Client: The target is an FAD-binding FR-type domain-containing protein from Tannerella, possibly a single domain of it.

Target sequence: MKEIRLNQVREREWISESFAPEKAAITLRVEFEAQTPGNSLVVERSITGTDWVVAAIVAGYGSDARTQEFGVDGITRGQQLRLVAGAPAKGMYIE

Starting nanobody: DVQLQASGGGSVQAGGSLRLSCVASQNVSSLRYTGWYRQVPGSQRERVALILKDQTAYAGSVEGRFTISRDNAKNSIYLQMNNLKPEDSAVYYCRAYRGSSYWGQGTQVTVSS

Co-folded model of the target and the binder:
């Protein structure tokens, strides 16, 4: 299990450091510091580390949900991923 | 290749509304995802609104005020911006993705109080 730290880059935007899974699929777990109804979690991918494209969107939560678990697949060798959130959160993944 | 043409920017007072349009040279239904980004001088482009399949995502700062939509018959992607604030002032870019990223030219939005 690998930890993913998200850092605030501007008001209401938190982006993780990039990470590079070795397998083509992972399970992500993301926990928000507080319940954030209607917010989204975006998974981005990049081969270059500078040009990021959307790999997945996990739309909003119920008002009580702080934690989400979901799969991300289709990961190719050399691909980096990162998480983008609208509120403070932390992540982890397993392969 | 996909060509994108953005329009609809302008000047408006705080609390006002604008609707941005982005016309694609190919069927928007064949694009993997589409979205709107914005940039102020000295900063990187930031995500504003995205459509991926039937899912949408919004930046926290615009959620509840902005709505992204797609009209396949007109090959267009729209951003309806309501209750505009001075911090929404930026150059707005539409983006489409299908194997590669394609960007429209920017359209300036200026919100004054």
């Amino acid at each position: 299990m690998k930890e993913i730290r998200l850092n605030q880059v501007r008001e209401r935007e938190w982006i993780s450091e990039s990470f590079a899974p070795e397998k083509a699929a992972i399970t992500l777990r993301v926990e928000f510091e507080a319940q954030t109804p209607g917010n989204s979690l975006v998974v981005e991918r990049s081969i270059t580390g500078t040009d990021w494209v959307v790999a997945a969107i996990v739309a909003g939560y119920g008002s009580d949900a702080r934690t989400q678990e979901f799969g991300v697949d289709g990961i190719t060798r050399g691909q980096q991923l990162r998480l983008v959130a609208g509120a403070p959160a932390k992540g982890m993944y397993i392969e | 290749d996909v060509q994108l043409q953005a329009s609809g920017g302008g000047s408006v007072q705080a609390g006002g509304s604008l609707r941005l349009s982005c016309v694609a040279s190919q069927n928007v239904s064949s694009l993997r995802y589409t979205g709107w980004y914005r940039q102020v001088p000295g900063s990187q482009r930031e995500r504003v609104a995205l459509i991926l399949k039937d899912q949408t995502a919004y930046a926290g700062s615009v959620e509840g005020r902005f709505t992204i939509s797609r009209d396949n018959a007109k090959n267009s992607i729209y951003l309806q911006m309501n209750n505009l604030k001075p911090e929404d002032s930026a150059v707005y870019y539409c983006r489409a993705y299908r194997g590669s990223s394609y960007w429209g030219q920017g359209t300036q939005v200026t919100v004054s109080s």

Consultant: All structures and effects here come from computational prediction, with no binding measured.

Client: Numbering sequentially along each chain, what does the nanobody mutation Tyr33→Asp do in CDR1?

Consultant: Predicted binding is weaker. A large aromatic side chain becomes a short acidic one, but neither design has a reliable placement on the target, so no contact explains the drop. The starting design remains the parent.

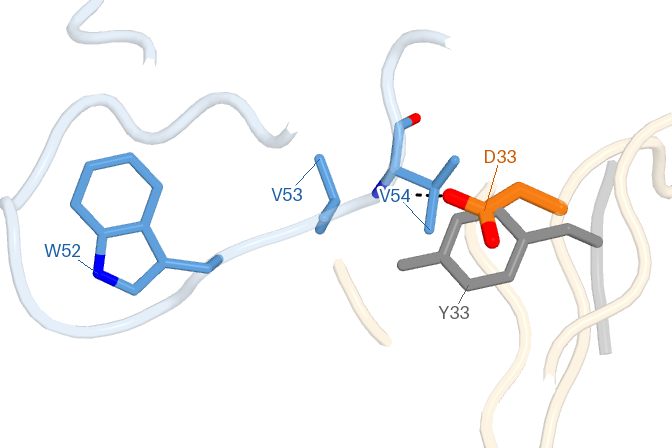
Tyr33→Asp near target Trp52, Val53 and Val54, with the old side chain gray, the new one orange and target residues blue. Each close-up shows one of several predicted models, with close polar atoms joined by dashes; some don't hold up in repeat predictions, and the text doesn't count them.

Client: What about Tyr97→Arg, in CDR3?

Consultant: The calculation disfavors it. Arginine replaces the ring with a flexible, positively charged chain, and the binding position stays uncertain.

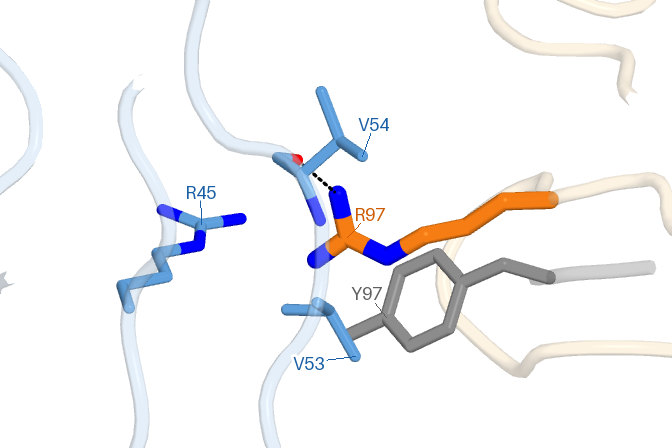
Tyr97→Arg beside target Arg45, Val53 and Val54.

Client: And Leu52→Ile + Tyr97→Phe?

Consultant: Predicted binding is reduced. Both mutations are conservative, moving a branch in CDR2 and removing a hydroxyl in CDR3. With no trustworthy pose, I cannot say which matters.

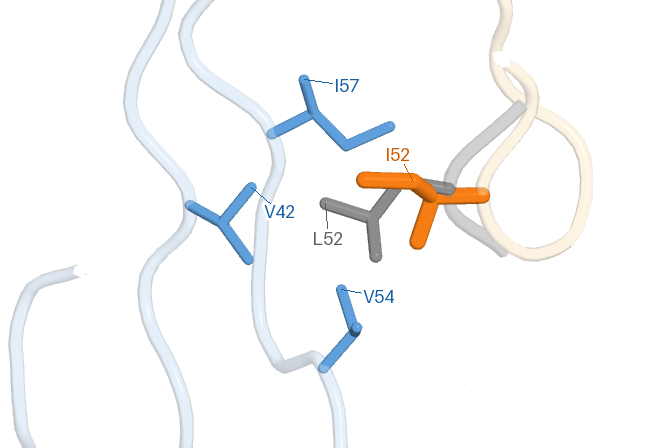
Leu52→Ile with target Val42, Val54 and Ile57, the old binder overlaid on the new pose.

Client: How does Leu52→Phe fare?

Consultant: Predicted binding is essentially unchanged. The parent has no dependable pose, whereas here Phe52 lies against target Val54, Ala55, Ala56 and Ile57. An aromatic ring plausibly suits that nonpolar strand, but the contacts bring no overall advantage, and the mutation is not kept.

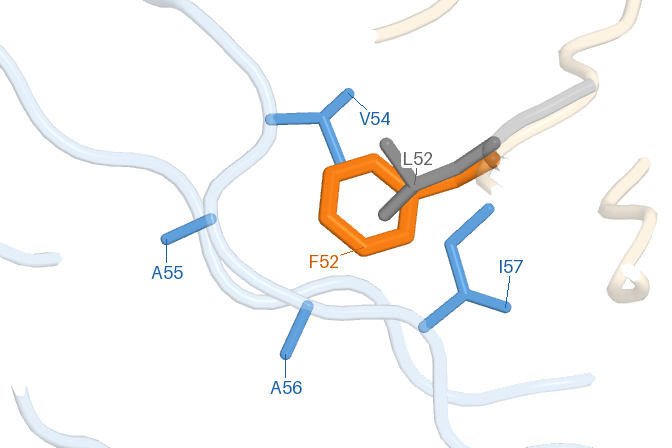
Leu52→Phe alongside target Val54, Ala55, Ala56 and Ile57.

Client: What happens with Leu50→Pro + Ala57→Asn, both in CDR2?

Consultant: The pair is disfavored by the calculation. Proline restricts the backbone and removes a hydrogen-bond donor, while asparagine adds polarity. Either could hurt, but the placement is too uncertain to tell.

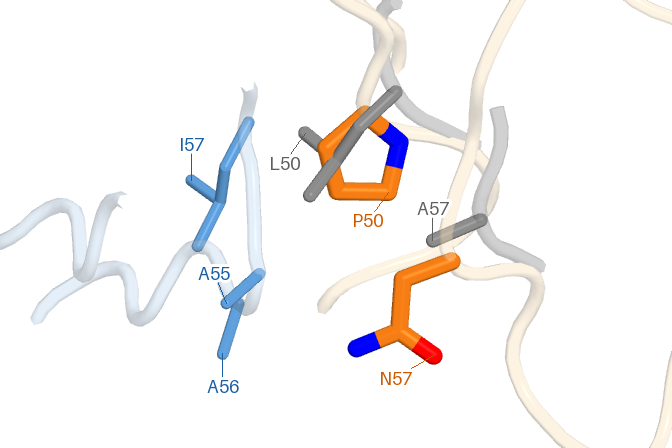
Leu50→Pro + Ala57→Asn near target Ala55, Ala56 and Ile57, with the old binder superimposed on the new pose.

Client: And Arg95→Tyr, in CDR3?

Consultant: It gives weaker predicted binding. A positive charge is traded for a neutral ring, with no reliable contacts before or after to show why that matters.

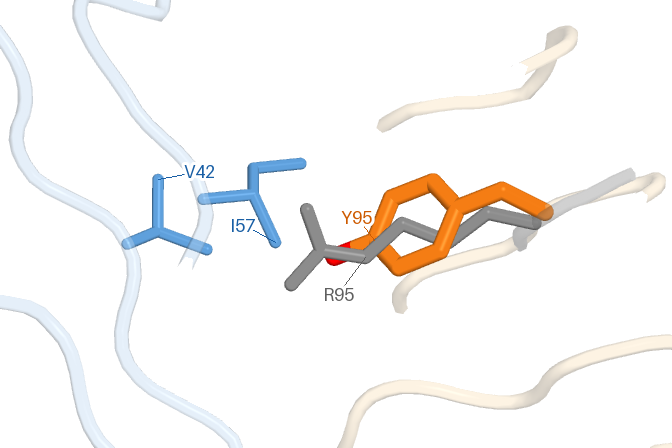
Arg95→Tyr with target Val42 and Ile57, the old binder laid over the new pose.

Client: What does Tyr97→Gln do?

Consultant: Predicted binding is reduced. Like arginine, glutamine removes the aromatic ring, which may be useful here, although neither variant docks clearly enough to confirm that.

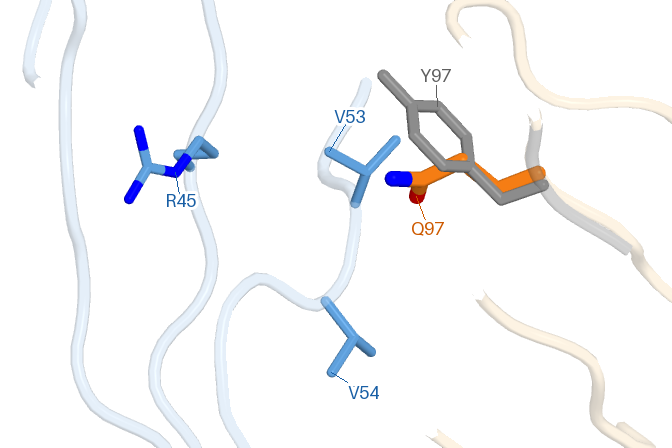
Tyr97→Gln beside target Arg45, Val53 and Val54.

Client: How about Ala57→Met?

Consultant: It leaves predicted binding about the same. The longer nonpolar side chain seems tolerated but does not settle the nanobody on the target, so the parent keeps alanine.

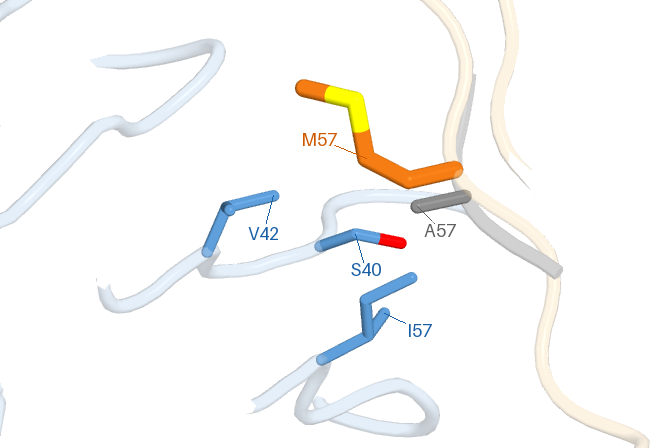
Ala57→Met near target Ser40, Val42 and Ile57.

Client: And Ala57→Ser + Ser101→Asn?

Consultant: The calculation disfavors this combination. CDR2 gains a hydroxyl and CDR3 an amide, without a credible pose emerging. Both polar substitutions at nanobody position 57 come with a second mutation, so polarity there cannot be singled out.

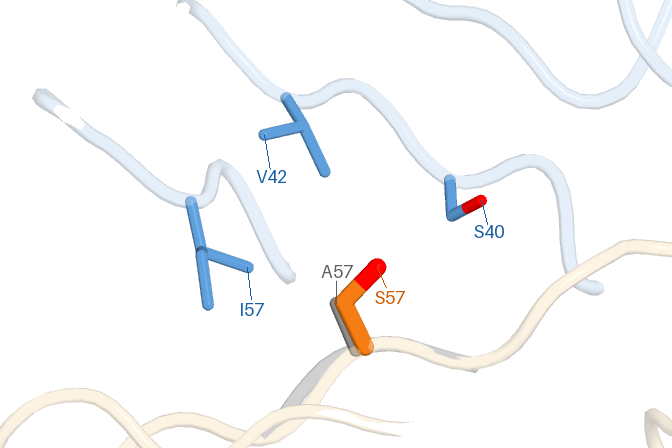
Ala57→Ser near target Ser40, Val42 and Ile57.

Client: What is the effect of Leu52→Val?

Consultant: Predicted binding is weaker. Valine is shorter and branches closer to the backbone, so it might reach a partner less easily, but no reliable contacts back up that guess.

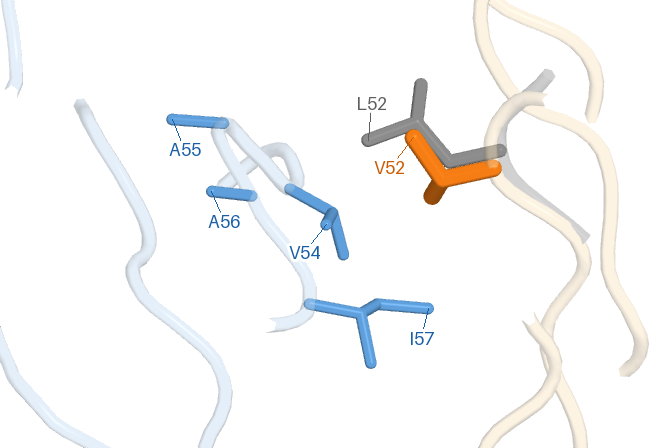
Leu52→Val alongside target Val54, Ala55, Ala56 and Ile57.

Client: What about Tyr33→Asp + Ser100→Thr?

Consultant: Predicted binding is reduced, as with Asp33 alone. The extra methyl group in CDR3 does not make up the loss, and the pose remains unresolved.

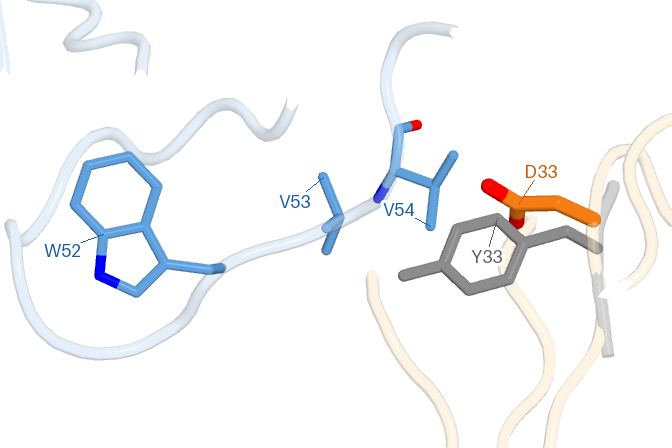
Tyr33→Asp near target Trp52, Val53 and Val54.

Client: And Tyr33→Asn + Arg95→Met?

Consultant: These are disfavored by the calculation. CDR1 loses a ring and CDR3 a charge. Neither design is placed with confidence, so contacts offer no explanation.

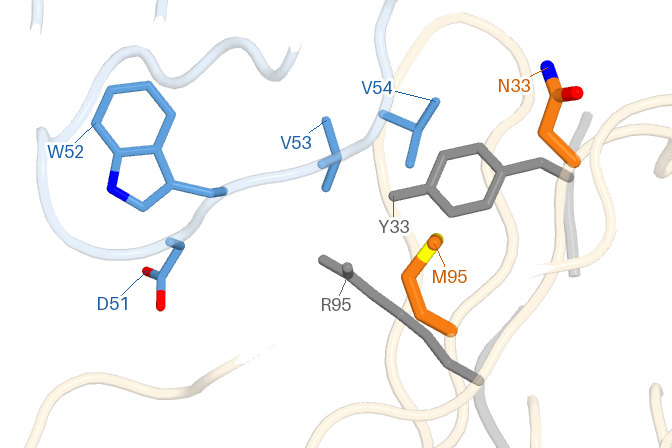
Tyr33→Asn + Arg95→Met with target Asp51, Trp52, Val53 and Val54.

Client: How does Leu52→Trp + Tyr97→Arg turn out?

Consultant: Predicted binding is weaker, and the placement is again uncertain. Arg97 is already unfavorable alone, so this says little about the bulky tryptophan. The parent is still the starting design.

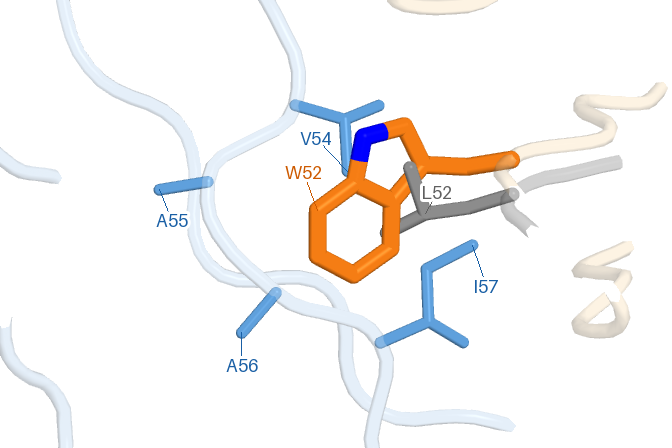
Leu52→Trp alongside target Val54, Ala55, Ala56 and Ile57.

Client: What about Leu50→Ala + Thr56→Ile, in CDR2?

Consultant: Predicted binding is much stronger, and this becomes the parent. Where there was no dependable pose, Ala50 now grazes target Val54 and Ile56 lightly touches target Ile57.

Other nanobody residues do more. Tyr33 rests on target Val53 and Val54 and hydrogen-bonds to the Val54 backbone. Arg95 forms a salt bridge with target Asp51, and both it and framework Tyr37 hydrogen-bond to the backbone of target Trp52.

The mutated residues' own contacts seem too slight to explain such a gain. Perhaps the smaller alanine lets the target strand approach, or isoleucine suits the nonpolar surroundings better than threonine. This trial cannot separate the two.

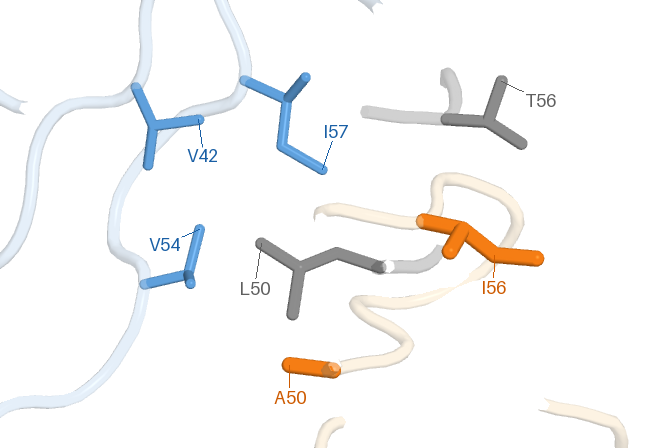
Leu50→Ala + Thr56→Ile with target Val42, Val54 and Ile57.

Client: On that parent, what does Tyr33→Asp + Ile56→Ser do?

Consultant: The calculation strongly disfavors it. Asp33 retains the tyrosine's contacts with target Val53 and Val54, including the hydrogen bond. Ser56 brushes target Gly60 and Tyr61 as well as Ile57. Elsewhere, nanobody Leu52 gains packing on target Ile57 and Ser101 a hydrogen bond to target Asp51, while Tyr37 loses its bond to the target Trp52 backbone.

A charged aspartate is probably a poor neighbor for two valines, consistent with its earlier result alone. Serine may add to the cost, but its share is unknown. The parent stays.

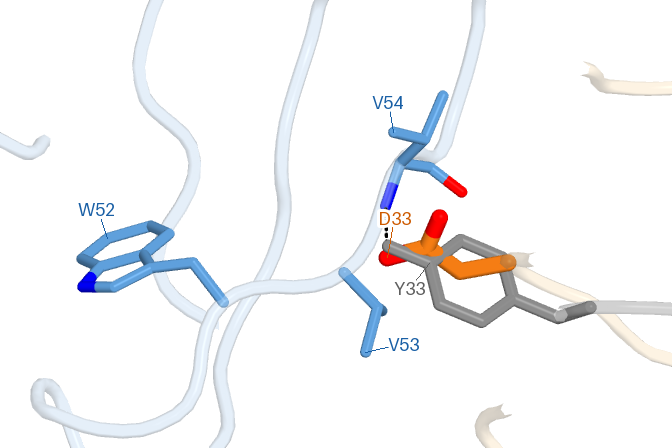
Tyr33→Asp against target Trp52, Val53 and Val54.

Client: And Arg95→Lys?

Consultant: Predicted binding is improved, so Lys95 is carried forward with Ala50 and Ile56. Lysine preserves both the salt bridge to target Asp51 and the hydrogen bond to the target Trp52 backbone. Two hydrogen bonds appear elsewhere, from nanobody Ser61 to target Glu13 and from Ser101 to target Asp51.

The slimmer charged tip may let the surfaces fit together better while still pairing with the acidic loop. That is an inference, since position 95 keeps the same partners.

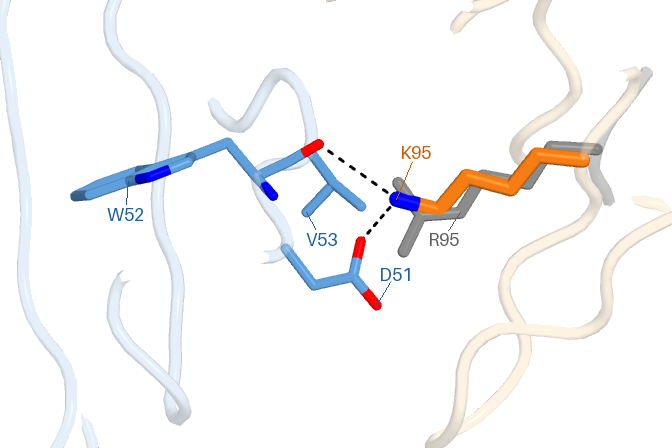
Arg95→Lys with target Asp51, Trp52 and Val53.

Client: What happens with Tyr33→Trp + Lys95→Met?

Consultant: Predicted binding is far weaker. Trp33 makes no consistent target contact, giving up the tyrosine's hold on the two valines. Met95 touches target Val53 but lacks lysine's salt bridge and hydrogen bond.

The nanobody appears to shift. Its Leu52 moves from target Val54 to Ile57, its Ile56 forms a backbone-to-backbone hydrogen bond with target Tyr61, and its Tyr58 leans on that same residue. Its Tyr37 and Ser61 lose their bonds to target Trp52 and Glu13. Both the larger ring and the missing charge could be responsible, and neither is kept.

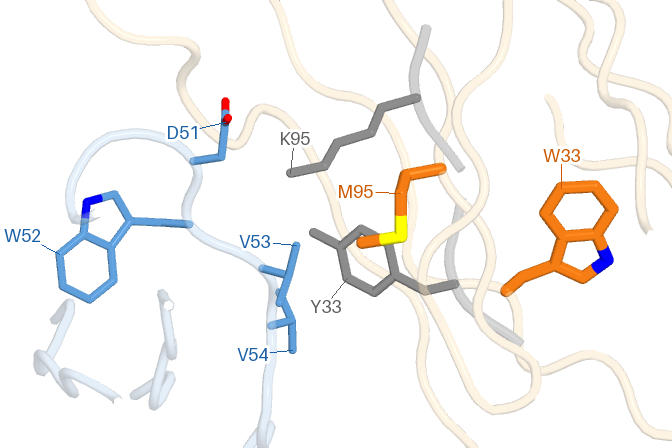
Tyr33→Trp + Lys95→Met with target Asp51, Trp52, Val53 and Val54.

Client: Which design is best overall?

Consultant: The one with Leu50→Ala + Thr56→Ile + Arg95→Lys. Its predicted binding is much stronger than the starting design's, and its interface is modelled with confidence.

Its sequence is: DVQLQASGGGSVQAGGSLRLSCVASQNVSSLRYTGWYRQVPGSQRERVAAILKDQIAYAGSVEGRFTISRDNAKNSIYLQMNNLKPEDSAVYYCKAYRGSSYWGQGTQVTVSS

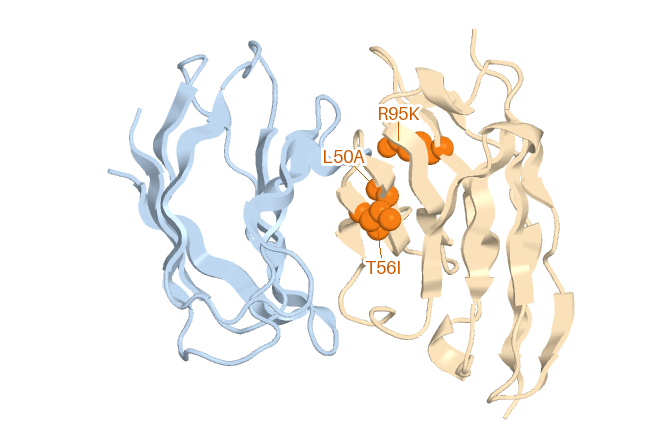
The whole final complex, with the target pale blue, the binder pale orange and side chains that differ from the start as orange spheres.

Client: So what does this target want from a binder?

Consultant: The predictions favor nonpolar cover for the target strand from Val53 to Ile57. Nanobody Tyr33 and Tyr97 lie on Val53, Tyr33 and Leu52 on Val54, and Gln55 and Ala57 on Ile57. A small Ala50 together with a hydrophobic Ile56 is favored, though only as a pair.

At the neighboring target loop, they favor a positive charge at nanobody position 95, lysine over arginine, facing Asp51. Ser101 also bonds to that aspartate, while Lys95 and Tyr37 engage the target Trp52 backbone.

The framework contributes too, although these positions are never varied. Its Glu46 and Arg47 form salt bridges with target Arg10 and Glu44, respectively. Its Gly60 backbone and Ser61 hydrogen-bond to target Arg12 and Glu13, and its Gln44 and Glu63 rest against target Thr50 and Tyr61.

The calculation argues against aspartate at nanobody position 33, valine at 52, tyrosine at 95, and arginine or glutamine at 97, although those single mutations are judged without a reliable pose. Once the interface is defined, it strongly disfavors Asp33 with Ser56, and Trp33 with Met95. Both pairs add new contacts, yet both weaken predicted binding, which points to preserving the tyrosine on the target's valines and the charge at its Asp51.